The starting design is a nanobody that rests its CDR2 and CDR3 loops against a largely helical patch of an HNH domain-containing protein from unclassified Chloroflexota.

Target: MLQWRVLEYLDAHPCVDCGMDDSVVLDFDHRGEKTAAVSTLVRQARTWSEVTAEIKKCEVRCANCHARRTAKEIRAYRVRLATMCA

Starting nanobody: QVQLQESGGGLVQAGGSLRLSCAASGRSLSDYVMGWFRQAPGKEREFVAAILRSGRYSYDADSVKGRFAISRDNAKNTVYLQMNSLKPEDTAVYYCAAREERYSDPKEENFDYWGQGTQVTVSS

A model of the two together, with the target as the first chain:
Amino acid sequence: MLQWRVLEYLDAHPCVDCGMDDSVVLDFDHRGEKTAAVSTLVRQARTWSEVTAEIKKCEVRCANCHARRTAKEIRAYRVRLATMCA
Amino acid sequence: QVQLQESGGGLVQAGGSLRLSCAASGRSLSDYVMGWFRQAPGKEREFVAAILRSGRYSYDADSVKGRFAISRDNAKNTVYLQMNSLKPEDTAVYYCAAREERYSDPKEENFDYWGQGTQVTVSS
Repeated sequence: MLQWRVLEYLDAHPCVDCGMDDSVVLDFDHRGEKTAAVSTLVRQARTWSEVTAEIKKCEVRCANCHARRTAKEIRAYRVRLATMCA
Repeated sequence: QVQLQESGGGLVQAGGSLRLSCAASGRSLSDYVMGWFRQAPGKEREFVAAILRSGRYSYDADSVKGRFAISRDNAKNTVYLQMNSLKPEDTAVYYCAAREERYSDPKEENFDYWGQGTQVTVSS
């Protein structure tokens, strides 16, 4: 029942940026050293302890907020690169 | 502290339908994972269905999959069990149950609060 427990976690932890609470669009966004995707650990039928250890490395973000954060990182890189070439 | 009261049980012919309700008082159900269990005479209480706090995710026992549907209306502080295509083997006392967030499987031992039960009898 790992999937059920992960859904319970997502149901209780909306997107940290916007509060989106529909688990279908929520992702585990790694903010620490990634061992594996949480979905991979669930498919491999790992223990709940192993799954929660990986979850602790993450913030929950909806797909939109995750994409916006990635775009800001890309834009910041592009600005730094353009400045160096000036 | 949450108090649960089932209703909607009764006698029904095989192939028929019933809708059970579980009204809560004392606390808002929005903080609880909710479940339905049943106990036939001489058998252990068994899991029927569970639903997460938001109502977006549910899980059904294989024996009732496709025939029963759990739902919740947090604004009305109520949980439902829609039972369709009823069979004589569905005859049992049906219990509403609740637990707080615990990231646990939907097993009897993981639910803390229980209603008194409502009898469902399916005749052939």

With each chain numbered sequentially, CDR2 lies across the target's Trp4, Leu7 and Asp11 and reaches its loop residues Asp21 and Ser23. CDR3 meets the target's Met1, Arg5, Glu8, Tyr9 and Trp48. All structures and effects here come from models, with no experimental testing. Each mutant carries its substitutions on the nanobody and is compared with the running best, initially the starting design.

Q: Is Y57I+S58W enhancing, neutral or detrimental for predicted affinity?

A: Strongly detrimental. In CDR2, Tyr57 packs against the target's Leu7, Asp11 and Ser23 and hydrogen-bonds to Ser23, while Ser58 only grazes target Trp4. The mutant has no reliable pose. Isoleucine cannot make side-chain hydrogen bonds and tryptophan adds much bulk, so either could be responsible.

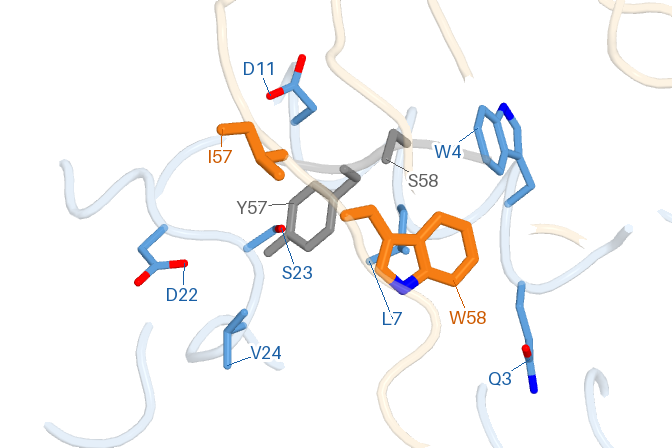
Y57I+S58W near target Trp4, Leu7, Asp11 and Ser23, with old side chains gray, new ones orange and target residues blue. Throughout, dashed lines are the polar contacts of just the one model drawn; the text counts only contacts that most of the models share.

Q: Would you keep the Y59F mutant or drop it?

A: Either way; predicted binding hardly shifts, and the running best stands. Tyr59 in CDR2 lies against the target's Met1 and Trp4, and phenylalanine retains only Trp4. The hydroxyl and the Met1 contact seem to add little.

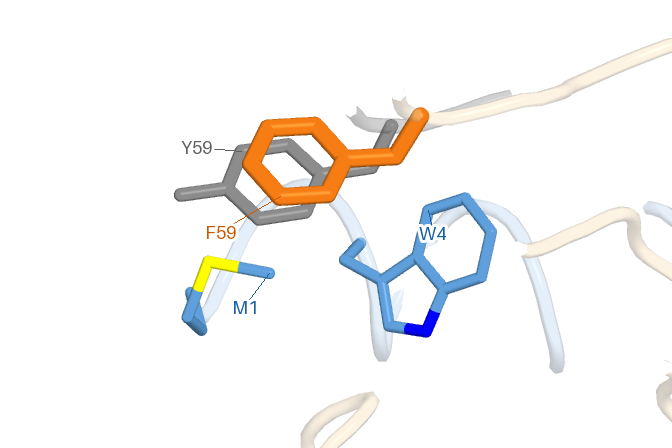
Y59F beside target Met1 and Trp4.

Q: What is the verdict on D105E: tighter, looser or the same?

A: Looser, by prediction. Asp105 in CDR3 forms a salt bridge with the target's Arg5 and touches its Met1. Glutamate keeps the charge but adds a carbon, and the pose becomes uncertain, suggesting that reach matters here.

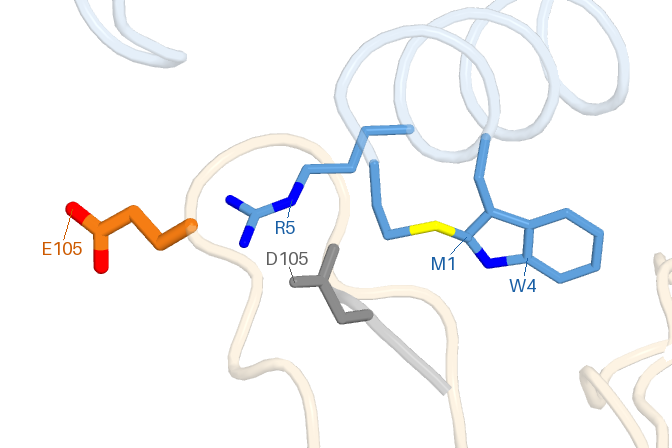
D105E laid onto the earlier design's pose, near target Met1, Trp4 and Arg5.

Q: Would swapping the running best for Y59R+E101K improve our hit?

A: Yes, a predicted improvement, and both substitutions carry forward. Arg59 still packs against target Trp4 but leaves Met1, and Lys101 in CDR3 skims target Glu8 just as Glu101 does. The nanobody's Arg56 loses its salt bridge to target Asp11. Added positive charge may suit this acidic patch, but the contacts do not explain the gain, and neither substitution can be credited alone.

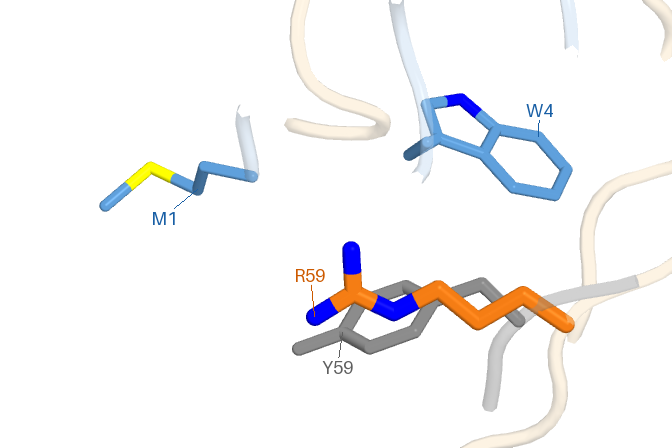
Y59R beside target Met1 and Trp4.

Q: Does the S58T mutant hold the target more tightly?

A: Seemingly not; its modelled grip stays similar, so Ser58 remains. Threonine, like serine, hardly meets target Trp4. The nanobody's Arg56 gains a salt bridge and a hydrogen bond to target Asp11, and its Tyr57 bonds to the backbone of target Asp21, yet these extra contacts bring no clear benefit.

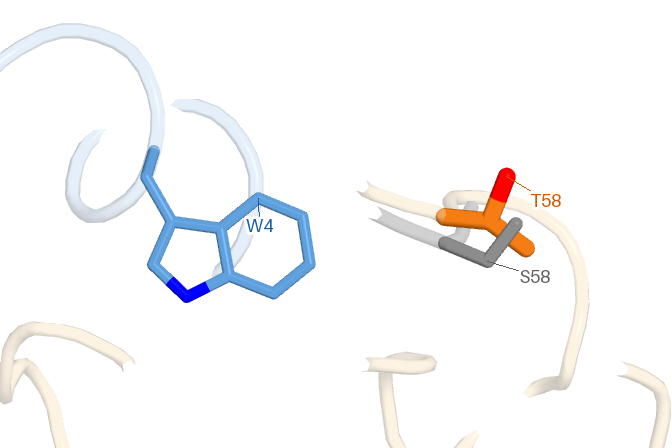
S58T beside target Trp4.

Q: How would you classify Y103T: enhancing, neutral or detrimental?

A: Strongly detrimental to predicted affinity. Tyr103 in CDR3 nestles against the target's Arg5, Glu8, Tyr9 and Trp48, with its backbone hydrogen-bonded to the first two. Threonine yields no dependable pose, probably because it is too small to cover the ring's footprint.

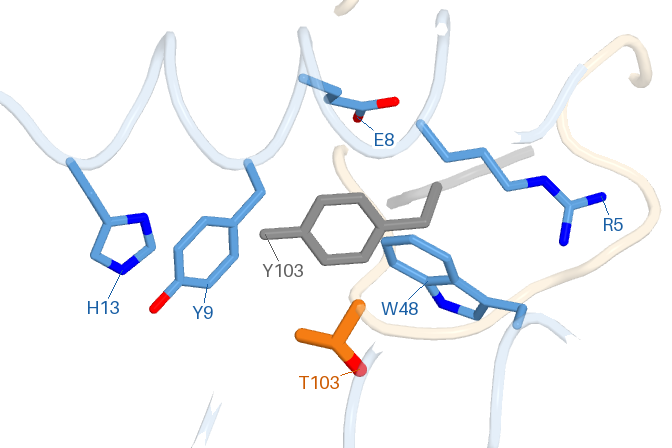
Y103T laid onto the earlier design's pose, among target Arg5, Glu8, Tyr9 and Trp48.

Q: Should we keep S104T or drop it?

A: Either would do; computed binding is about level, and Ser104 stays. Both side chains make only glancing contact with the target's Trp4, Arg5 and Glu8, so this CDR3 position apparently has room for a methyl but no use for it.

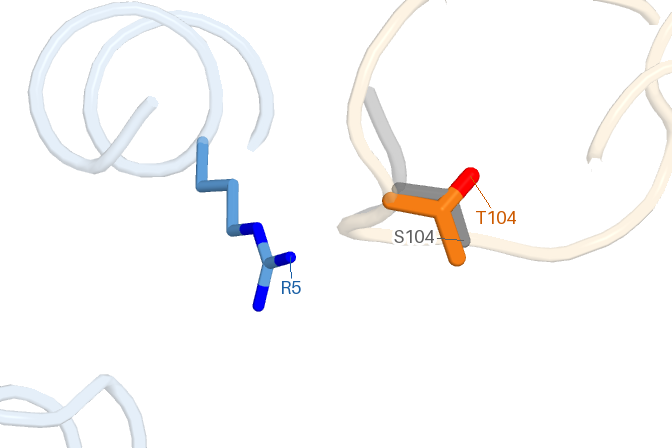
S104T beside target Arg5.

Q: Does D105I give tighter, looser or the same binding?

A: Much looser, the model predicts, with no settled pose. Isoleucine cannot replace Asp105's salt bridge to target Arg5. Since glutamate costs less, the negative charge probably matters as well as the length.

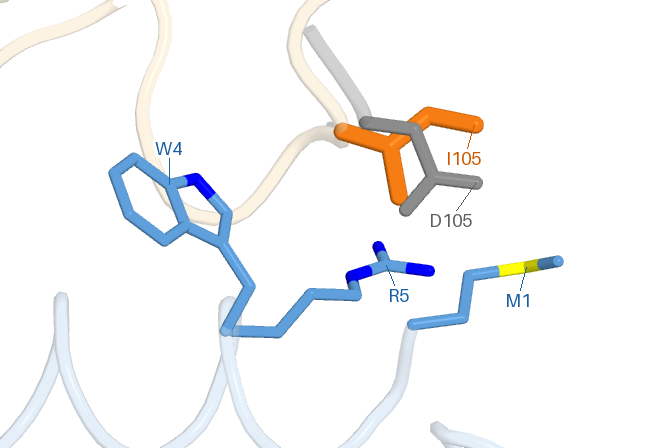
D105I near target Met1, Trp4 and Arg5.

Q: Would Y103R+D105E be a step up from the running best?

A: No, a large predicted setback, with no trustworthy pose. The mutant gives up the ring against target Tyr9 and Trp48 and lengthens the acid facing target Arg5. D105E already hurts alone on the starting design; Arg103 may add repulsion from Arg5, but its share is not isolated.

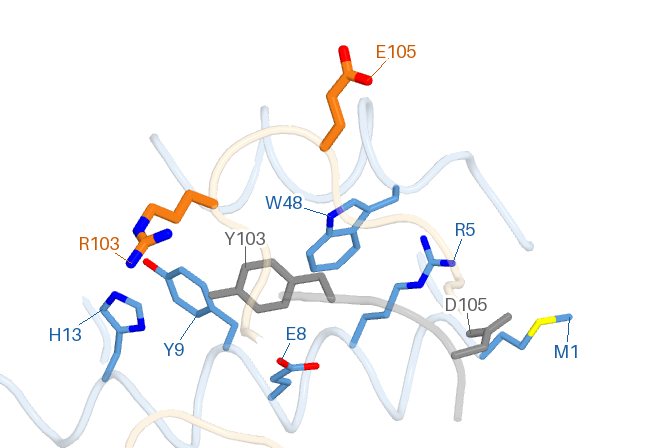
Y103R+D105E laid onto the earlier design's pose, near target Met1, Arg5, Glu8, Tyr9 and Trp48.

Q: Does R99Q hold on to the target more firmly?

A: Seemingly yes, in the model, and it becomes the running best. Arg99 in CDR3 has a salt bridge to target Glu8, whereas Gln99 makes no lasting target contact. Meanwhile the nanobody's Pro106 settles against target Trp4, and its Arg56 gains a salt bridge and a hydrogen bond to target Asp11. The benefit may be indirect, though the same Arg56 contacts do not help in S58T.

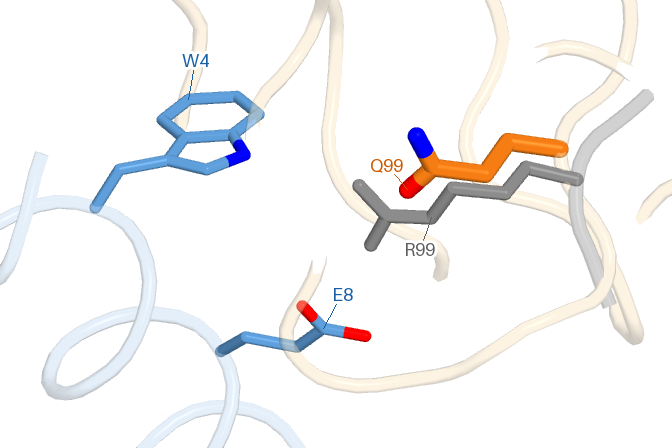
R99Q near target Trp4 and Glu8.

Q: Is the effect of I51E+L52V enhancing, neutral or detrimental?

A: Severely detrimental to expected affinity, and the pose is unresolved. In CDR2, Ile51 just brushes target Trp4, but Leu52 packs among the target's Trp4, Leu7, Glu8 and Asp11. Shorter valine may leave a gap, or the charge at 51 may disturb the loop; the pair cannot tell us which.

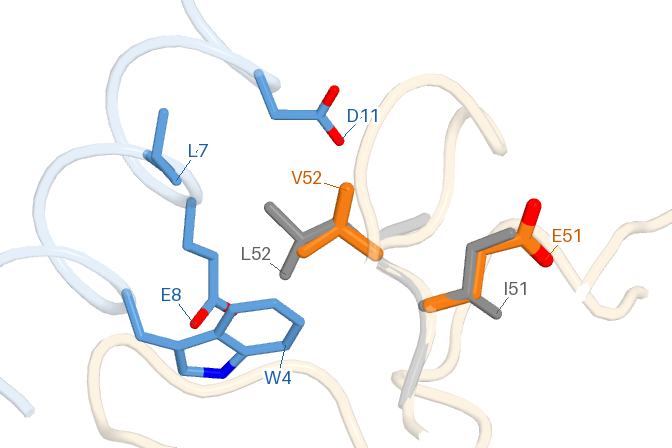
I51E+L52V laid onto the earlier design's pose, near target Trp4, Leu7, Glu8 and Asp11.

Q: Is I51N+Y103F one to keep or to drop?

A: Either way; predicted binding holds steady, and neither substitution carries forward. Asn51 stays as peripheral as isoleucine. Phe103 preserves tyrosine's backbone hydrogen bonds and its packing against the target's Arg5, Glu8, Tyr9 and Trp48, suggesting that the ring matters more than the hydroxyl.

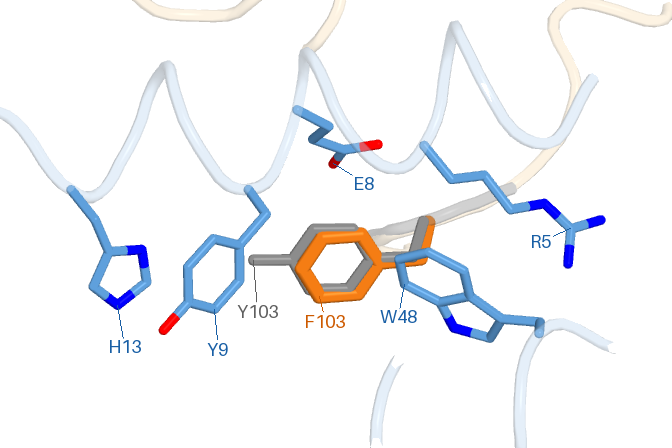
Y103F among target Arg5, Glu8, Tyr9 and Trp48.

Q: Your verdict on L52Y: tighter, looser or the same?

A: Far looser, as computed, with no credible pose. Tyrosine is probably too large for the space that leucine fills along the target helix between Trp4 and Asp11.

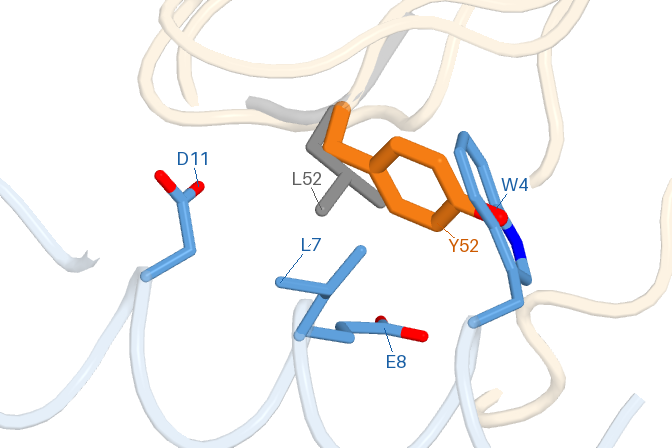
L52Y laid onto the earlier design's pose, near target Trp4, Leu7, Glu8 and Asp11.

Q: Would trading the running best for Y57N improve our hit?

A: Yes, an improvement in predicted binding, and it takes over. Asn57 keeps tyrosine's packing against target Leu7 and a hydrogen bond to Ser23, and adds one to Asp11. It gives up the packing on Asp11 and Ser23 and the bond to Ser23's backbone, while the nanobody's Arg56 loses its Asp11 salt bridge. A compact amide seems to suit this polar corner better than a ring.

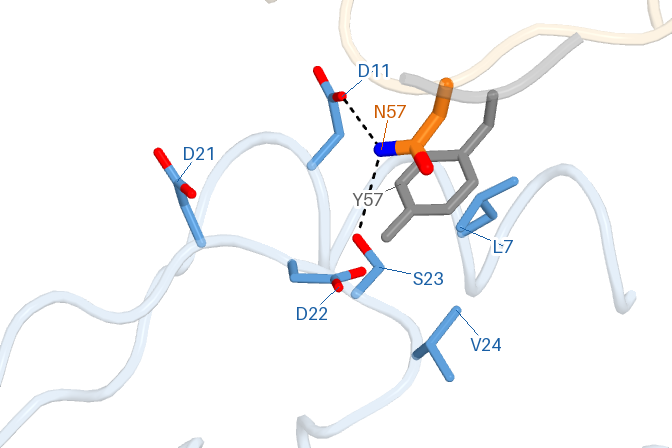
Y57N near target Leu7, Asp11, Asp21 and Ser23.

Q: Does the R53Y mutant grip the target more tightly?

A: Seemingly not; its modelled grip loosens greatly. In the running best, Arg53 of CDR2 forms a salt bridge with target Glu8. Tyrosine hydrogen-bonds to the target's Glu8 and Asp11 and packs against both and Ala12, but carries no charge. The nanobody's Arg56 also loses hydrogen bonds to the target backbone, and its Tyr103 stops packing against target Arg5. These losses apparently outweigh the new contacts.

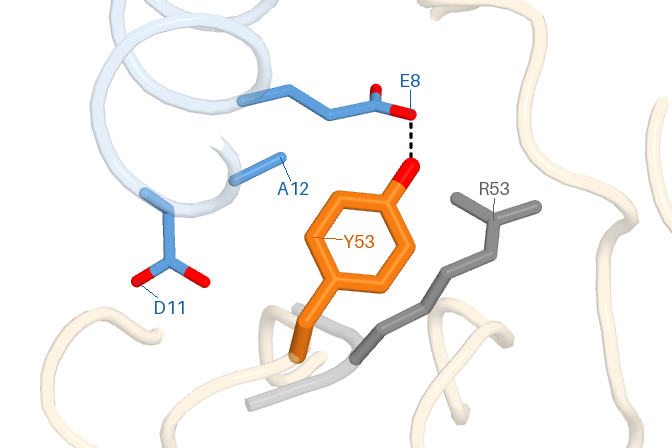
R53Y near target Glu8, Asp11 and Ala12.

Q: Would you class S54F as enhancing, neutral or detrimental?

A: Detrimental to predicted affinity. Ser54 in CDR2 hydrogen-bonds to target Asp11 through both backbone and side chain. Phenylalanine keeps the backbone bond and packs against the target's Asp11 and Ala12. The nanobody's Arg53 and Arg56 gain contacts with Asp11 but lose, respectively, the salt bridge to target Glu8 and the bond to target Asp21's backbone. A hydroxyl likely partners this carboxylate better than a greasy ring does.

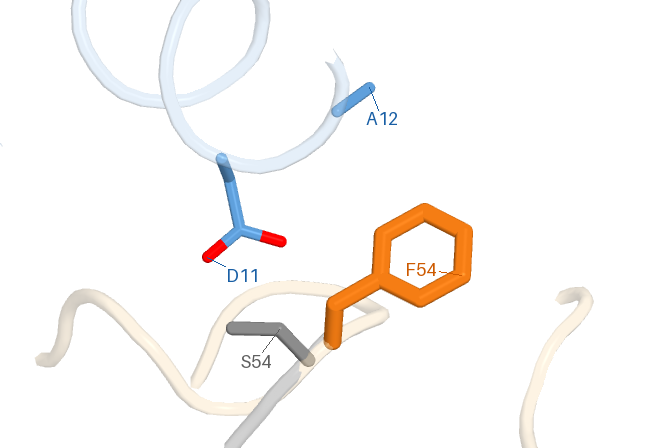
S54F beside target Asp11 and Ala12.

The best design overall carries Y57N+Y59R+R99Q+E101K. It is predicted to bind far better than the start, with a confidently modelled interface.

Final nanobody: QVQLQESGGGLVQAGGSLRLSCAASGRSLSDYVMGWFRQAPGKEREFVAAILRSGRNSRDADSVKGRFAISRDNAKNTVYLQMNSLKPEDTAVYYCAAQEKRYSDPKEENFDYWGQGTQVTVSS

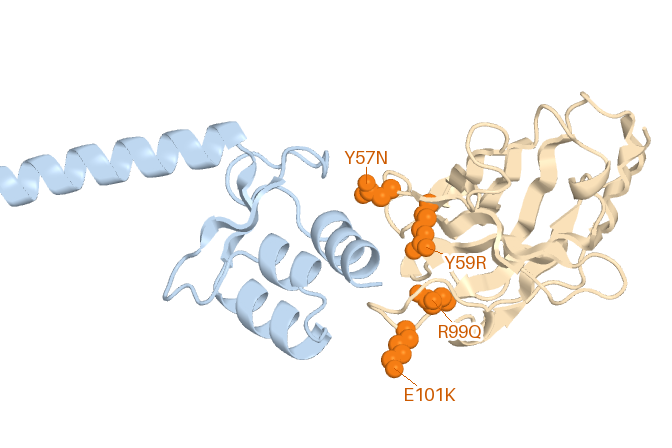
The final complex, with the target pale blue, the nanobody pale orange and side chains that differ from the start as orange spheres.

Against this target, the predictions favor leucine at nanobody position 52 along the helix, an aromatic ring at 103 against target Tyr9 and Trp48, and a short acid at 105 facing target Arg5. The target's acidic residues are best met by polar or positive partners on the nanobody: Arg53 for Glu8, Ser54 and Asn57 for Asp11, and Arg56 for Asp21. The nanobody's Ala50, Arg59 and Pro106 cover target Trp4. Glutamine is preferred to arginine at 99, and Arg59 with Lys101 is favored as a pair, while conservative changes at 58 and 104 make little difference. The models advise against bulky rings at 52, 53 or 54, losing the ring at 103, and lengthening or neutralizing the acid at 105.